# Substitutions in a nanobody against a DUF1659 protein

The target is a DUF1659 domain-containing protein from Bacillota.

Target sequence: MAMENVKEKLALKLELDGGMVNGKQKILSKTFSQIKTTADDGNLHTAAKTIANLQQKSLLKVQKVETTTLINQ

Starting nanobody, numbered sequentially: QVQLVESGGGLVQPGGSLRLSCAASGFTSHILLMNWYRQVPGQGLEWVTSIESDGSTDYADSVKGRFTVSRDNPKSTVSLQMNSLKPEDTGVYYCMALTFGYYVSLHWGQGTQVTVSS

Here is the predicted structure of the unmutated complex.
Amino acid sequence: MAMENVKEKLALKLELDGGMVNGKQKILSKTFSQIKTTADDGNLHTAAKTIANLQQKSLLKVQKVETTTLINQ
Amino acid sequence: QVQLVESGGGLVQPGGSLRLSCAASGFTSHILLMNWYRQVPGQGLEWVTSIESDGSTDYADSVKGRFTVSRDNPKSTVSLQMNSLKPEDTGVYYCMALTFGYYVSLHWGQGTQVTVSS
Repeated sequence: MAMENVKEKLALKLELDGGMVNGKQKILSKTFSQIKTTADDGNLHTAAKTIANLQQKSLLKVQKVETTTLINQ
Repeated sequence: QVQLVESGGGLVQPGGSLRLSCAASGFTSHILLMNWYRQVPGQGLEWVTSIESDGSTDYADSVKGRFTVSRDNPKSTVSLQMNSLKPEDTGVYYCMALTFGYYVSLHWGQGTQVTVSS
């Protein structure tokens, strides 16, 4: 009741294996914004795996990025 | 009534060009990727290219430098420009949309035939 938190937005962030370039592992970052803030974490991870498979790349990391407004009444 | 409708297929000589279009309609979930796949005779389904919601593109090695995918966001249309066509490019080309509502979903078009022959 003293704090009212409002989830403003959610993005799904992926890191994919881009292969070796000049002896270094290349990390490809992809960010998908405008995901509903009510999205289920399991379904988000499934979407990330599906995207990686469709692009024939190994999935290295999946992140949920939220912005939440803190309101004190 | 989700629909993807491909068009622009046909018969073309080696070295020729075709432009395919994919019109999307009836989607209520956010589209994360639009993709092109092809079914080559005697082979399985092969990924050709993807275009992401931010405009980023990716291509299979077999088509890089010859094919270009683009998006017209106001019209919900994705195009595939195919240049320097080879007989091995012959196949049925499918548009596919990956959406995320509550679950991830794949939506396929009916396909358009591309034939590259002398």

All structures and effects described here come from a structural model and are plausible predictions, not measurements.

## Round 1: H to D at position 30

This CDR1 substitution is predicted to be harmless. The binder's H30 only grazes target S33 and Q34, and D30 grazes Q34 alone, so there is probably little to disturb. The starting design remains the baseline.

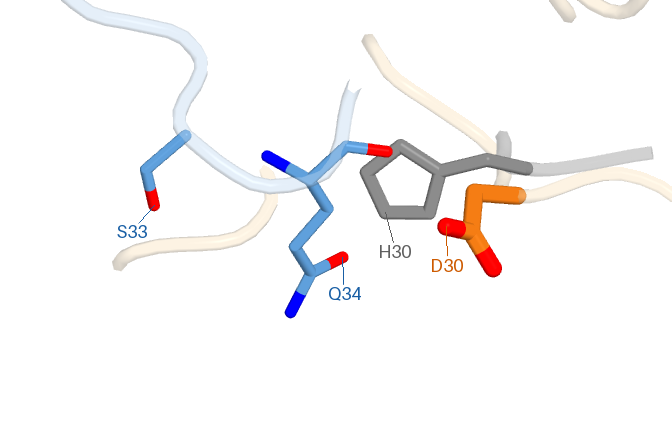
H to D at position 30 beside target S33 and Q34, with old side chains gray, new ones orange and target residues blue. Each close-up shows one of several predicted models, with close polar atoms joined by dashes; the description keeps to bonds found in a majority of the models.

## Round 2: G to P at position 101, Y to G at 103, L to R at 106

These CDR3 substitutions give a large predicted loss and are dropped. In the baseline, G101 has no consistent contact, Y103 rests against target N43, and L106 brushes target T50 and L54. The variant has no reliable placement on the target. Moving a glycine and adding a proline could reshape the loop, but the three effects cannot be separated.

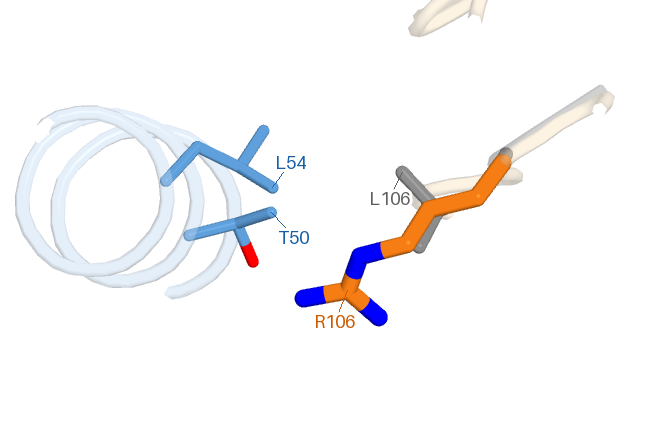
L to R at position 106 beside target T50 and L54.

## Round 3: L to K at position 98, F to H at 100, L to M at 106

This CDR3 set is predicted to be very harmful and is discarded. The binder's L98 lies against target T50 and I51, F100 nestles among target I35, A39, N43, L44 and A47, and L106 is peripheral. The model cannot settle on a complex for the variant, plausibly because a charged lysine and a polar histidine suit this largely nonpolar surface poorly.

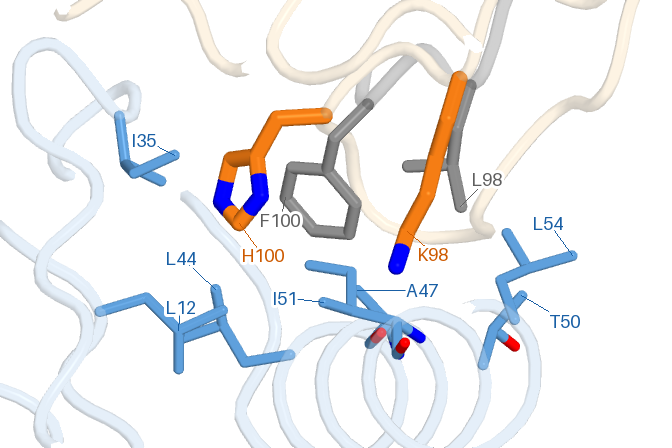
F to H at position 100 and L to K at 98 among target L12, I35, L44, A47, T50, I51 and L54.

## Round 4: H to I at position 30, E to D at 52, Y to D at 102

These substitutions, one in each CDR, produce a predicted gain and form the new baseline. I30 packs against target Q34, which histidine only grazed. D102 keeps the backbone hydrogen bond to target N43 and adds a salt bridge to target K36. The shorter D52 retains contact with target F32 but gives up the packing and salt bridge with target K30, and the binder's Y103 loosens from N43. The new contacts may outweigh the lost ones, although no substitution can be credited alone.

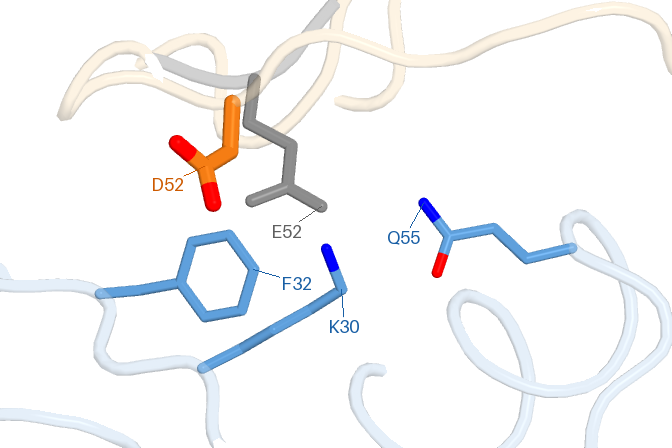
E to D at position 52 beside target K30, F32 and Q55.

## Round 5: D to K at position 58, F to V at 100, Y to T at 103

The combination brings a large predicted loss, and the baseline stands. D58 in CDR2 forms a salt bridge with target K57, which a lysine would tend to repel. In CDR3, valine offers much less nonpolar surface than F100, while Y103 has little contact to lose. No dependable binding mode emerges, so both the charge reversal and the smaller side chain at 100 are suspects.

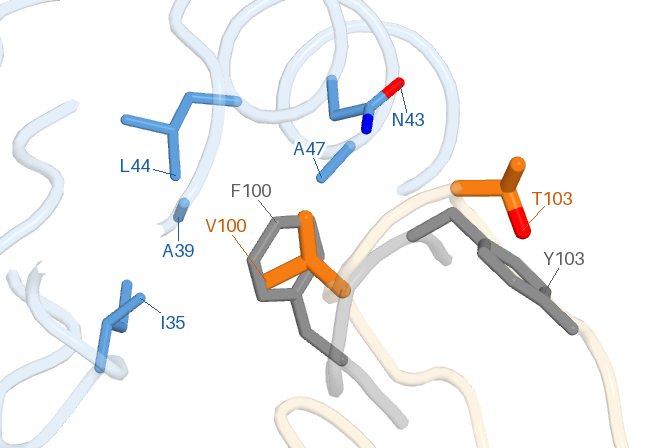
F to V at position 100 and Y to T at 103 near target I35, A39, N43, L44 and A47.

## Round 6: D to E at position 52, V to P at 104

This pair is predicted to be helpful and is carried forward. Where D52 reached only target F32, the restored E52 also regains the packing and salt bridge with target K30 and hydrogen-bonds to target Q55. In CDR3, V104 lay on target A47 and T50, whereas P104 lies on T46 and A47. The binder's Y103 returns to target N43, although D58 loses its salt bridge and Y37 its hydrogen bond to the target L54 backbone. Glutamate's reach, proline's rigidity or both may explain the gain.

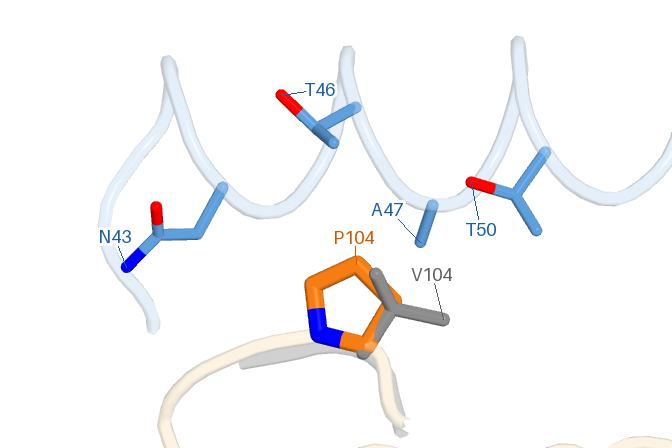
V to P at position 104 beside target N43, T46, A47 and T50.

## Round 7: N to L at position 35, F to S at 100

A large predicted loss follows, and the pair is not kept. N35 in CDR1 only skims target L54, whereas F100 in CDR3 contacts a whole cluster of target residues. The variant's placement is uncertain. A small, polar serine would leave that mostly hydrophobic site unfilled, making it the likelier cause.

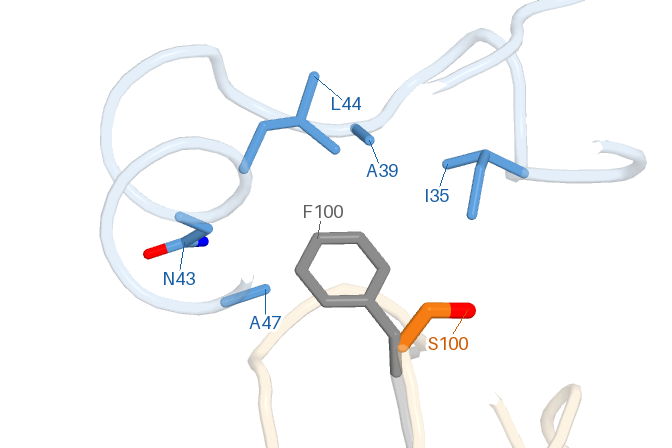
F to S at position 100 among target I35, A39, N43, L44 and A47.

## Round 8: L to E at position 32, D to E at 102

Together these are predicted to be very harmful, leaving the baseline unchanged. L32 in CDR1 packs against target F32, and D102 in CDR3 engages target K36 and N43. The model finds no convincing complex for the variant. Burying a charge beside an aromatic ring could be costly, though the longer acid at 102 may also fit poorly.

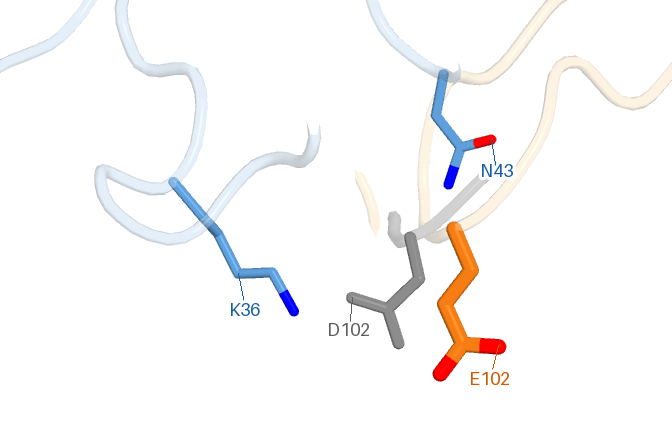
D to E at position 102 beside target K36 and N43.

## Round 9: L to I at position 106

This CDR3 substitution is predicted to be neutral and is not adopted. L106 lightly touches target T50 and L54, while I106 sits more firmly on T50. The similar nonpolar side chains appear interchangeable here.

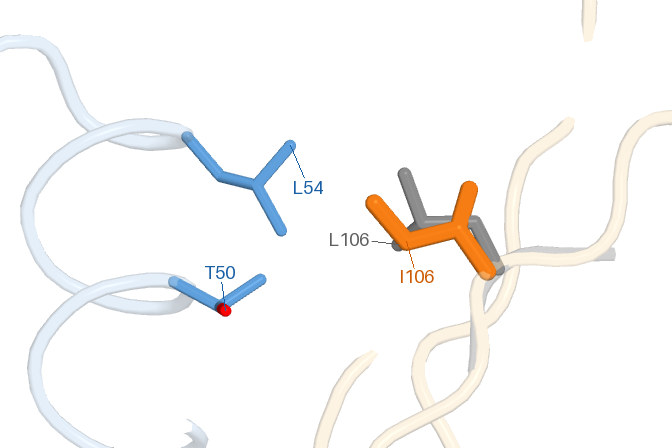
L to I at position 106 beside target T50 and L54.

## Round 10: L to M at position 32, P to T at 104

The result is a large predicted loss, so the baseline is retained. M32 meets target F32 as leucine did, but T104 trades proline's contacts with target T46 and A47 for T50. The binder's E52 loses its hydrogen bond to target Q55, while its L33, Y37 and W47 gain contacts. Losing proline's constraint on CDR3 may matter, but the contacts do not explain a loss this large.

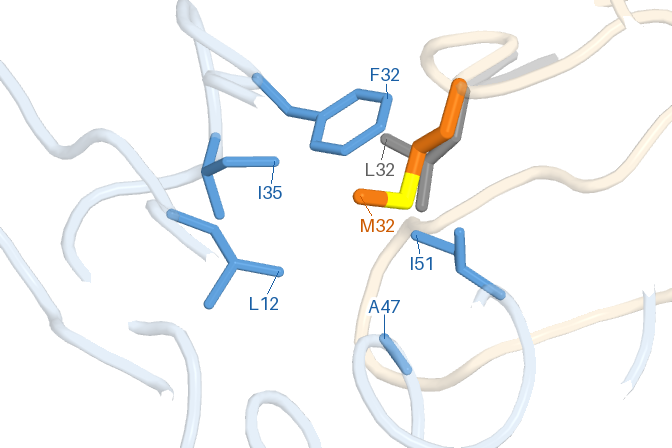
L to M at position 32 near target L12, F32, I35, A47 and I51.

## Round 11: L to I at position 32, D to G at 54, G to S at 101

This set, spanning all three CDRs, is predicted to be very harmful and is dropped. I32 still meets target F32, G54 loses aspartate's faint contact with target T31, and S101 presses closer to target K36 than glycine did. The binder's Y37 and W47 gain contacts with target L54, but I30, E52 and L98 lose contacts with target Q34, Q55 and T50, respectively. This suggests a less favorable seating, with no single cause identifiable.

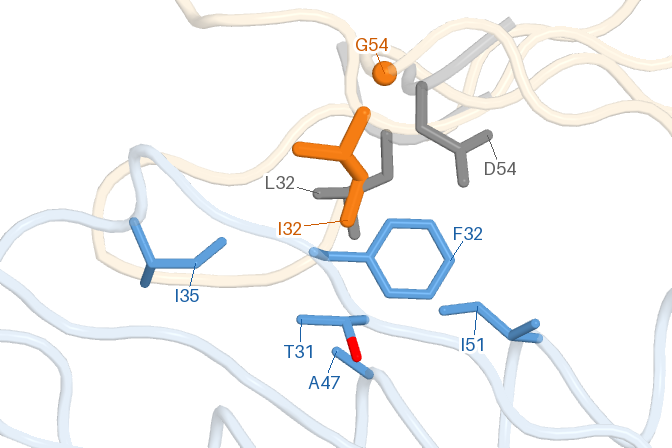
L to I at position 32 and D to G at 54 near target T31, F32, I35, A47 and I51.

## Round 12: M to F at position 96

This substitution at the base of CDR3 gives a predicted loss and is not kept. Both side chains pack against target L54, so the contacts offer no explanation. A rigid ring may fit the space less well than flexible methionine.

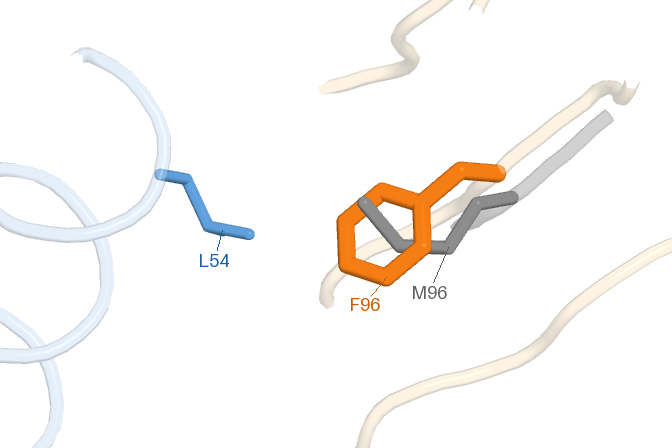
M to F at position 96 beside target L54.

## Round 13: S to D at position 56

The model predicts no real change from this CDR2 substitution, and the baseline stays. S56 has no stable contact, whereas D56 forms a salt bridge with target K30. That lysine already pairs with the binder's E52, so a second acid may add little.

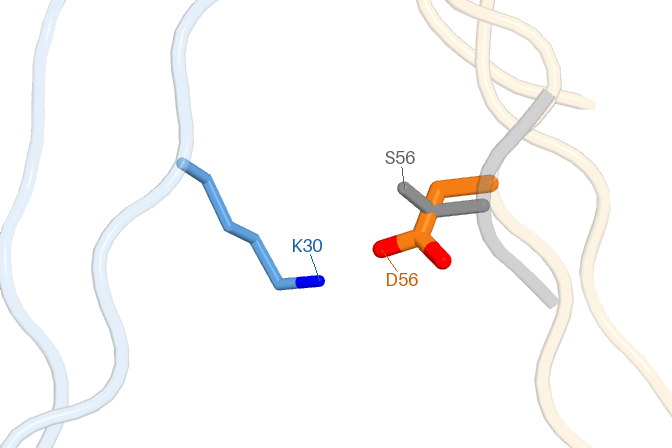
S to D at position 56 beside target K30.

## Round 14: S to F at position 53, M to F at 96

The pair causes a large predicted loss and is set aside. In CDR2, S53 only brushes target F32, while F53 spreads over target F32, S33 and Q34. F96 again meets target L54. The binder's I30 comes off target Q34, its E52 comes off F32, and its L33 shifts from target I51 to L54. Since F96 alone costs less, the bulky F53 probably adds harm by displacing existing contacts.

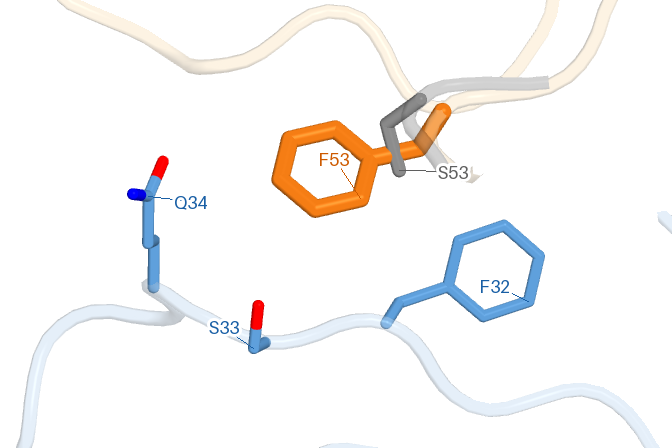
S to F at position 53 beside target F32, S33 and Q34.

## Round 15: L to N at position 33

This CDR1 substitution is predicted to be harmful, so leucine stays. L33 packs against target I51, whereas N33 only grazes I51 and Q55. The binder's Y37 gains a hydrogen bond to the target L54 backbone, and its W47 and S50 engage Q55, but these apparently cannot replace the hydrophobic contact.

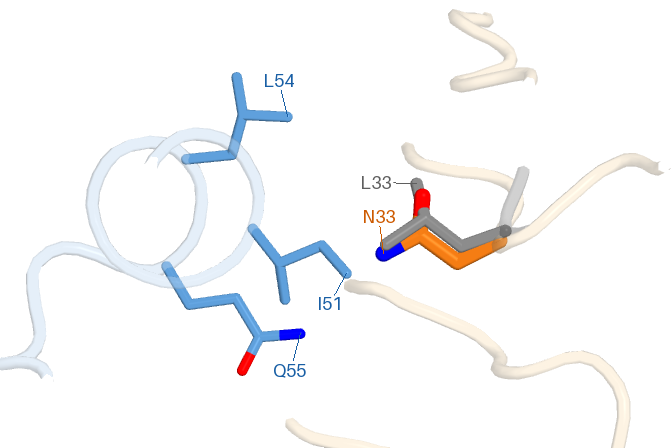
L to N at position 33 beside target I51, L54 and Q55.

## Round 16: N to L at position 35

On its own, this CDR1 substitution yields a predicted gain and enters the baseline. L35 packs against target L54, which asparagine only skimmed. The binder's Y37 adds packing and a backbone hydrogen bond with L54, and its L33 reaches target Q55, while M96 loses its L54 contact and E52 its bond to Q55. Better nonpolar cover for L54 is the likely benefit. The result also points to serine at 100 as the source of the loss in round 7.

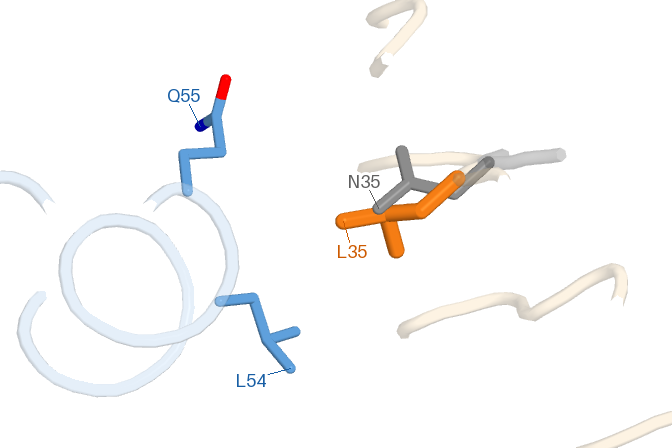
N to L at position 35 beside target L54 and Q55.

## Round 17: Y to Q at position 103

This CDR3 substitution is predicted to be harmless but is not carried forward. Q103 rests on target N43 as tyrosine does, suggesting that the aromatic ring is dispensable.

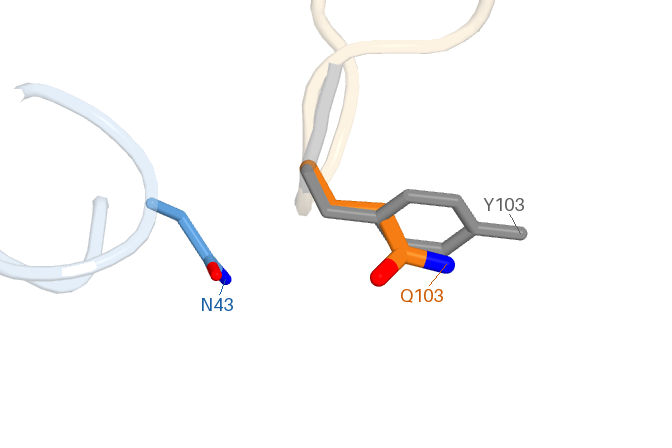
Y to Q at position 103 beside target N43.

## Round 18: Y to E at position 103

Again there is no appreciable predicted change, and the baseline holds. E103 only brushes target N43, so tyrosine's closer packing there seems to contribute little.

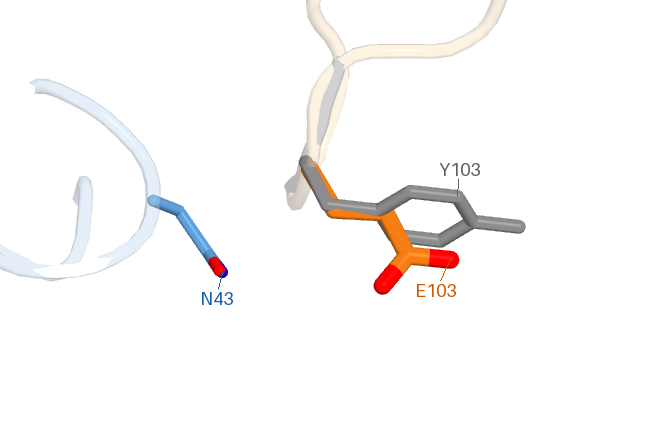
Y to E at position 103 beside target N43.

## The final design and what the target favors

The best design comes from round 16. It differs from the start by I30, L35, D102 and P104, and shows a large predicted gain with a confidently modelled interface.

Final sequence: QVQLVESGGGLVQPGGSLRLSCAASGFTSIILLMLWYRQVPGQGLEWVTSIESDGSTDYADSVKGRFTVSRDNPKSTVSLQMNSLKPEDTGVYYCMALTFGDYPSLHWGQGTQVTVSS

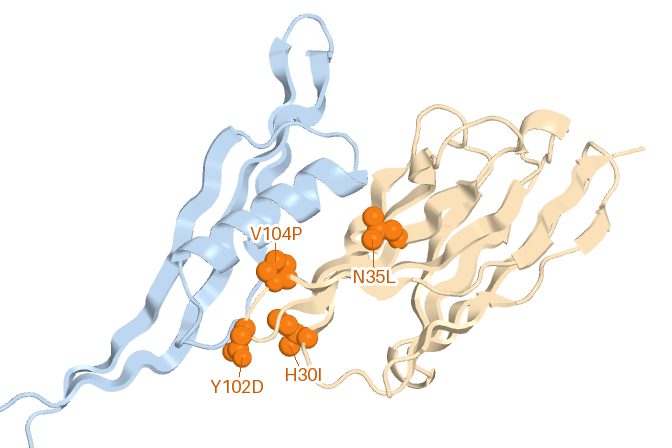
The final complex, with the target pale blue, the binder pale orange and side chains that differ from the start as orange spheres.

The predictions favor nonpolar cover for the target's helical surface. Binder L33 on target I51 and binder L35 on target L54 have the most direct support, each outperforming asparagine. Binder F100 fills the site around target I35, L44 and A47, L98 covers target T50, I51 and L54, and L32 meets target F32. Every variant altering these three fares much worse, though always alongside other substitutions. Binder I30 beside target I35 and P104 on the helix each come from a helpful combination.

Around this core, the model favors acids facing the target's lysines: binder E52 with K30, D58 with K57 and D102 with K36. Binder Y37 hydrogen-bonds to the target L54 backbone, and W47 and S50 engage target Q55.

Binder position 103 tolerates glutamine or glutamate, 106 tolerates isoleucine, and an extra acid at 56 brings no predicted benefit. The predictions argue against small, polar or charged replacements in the hydrophobic core, against phenylalanine at 96 and probably at 53, and, more tentatively, against reversing the charge at 58.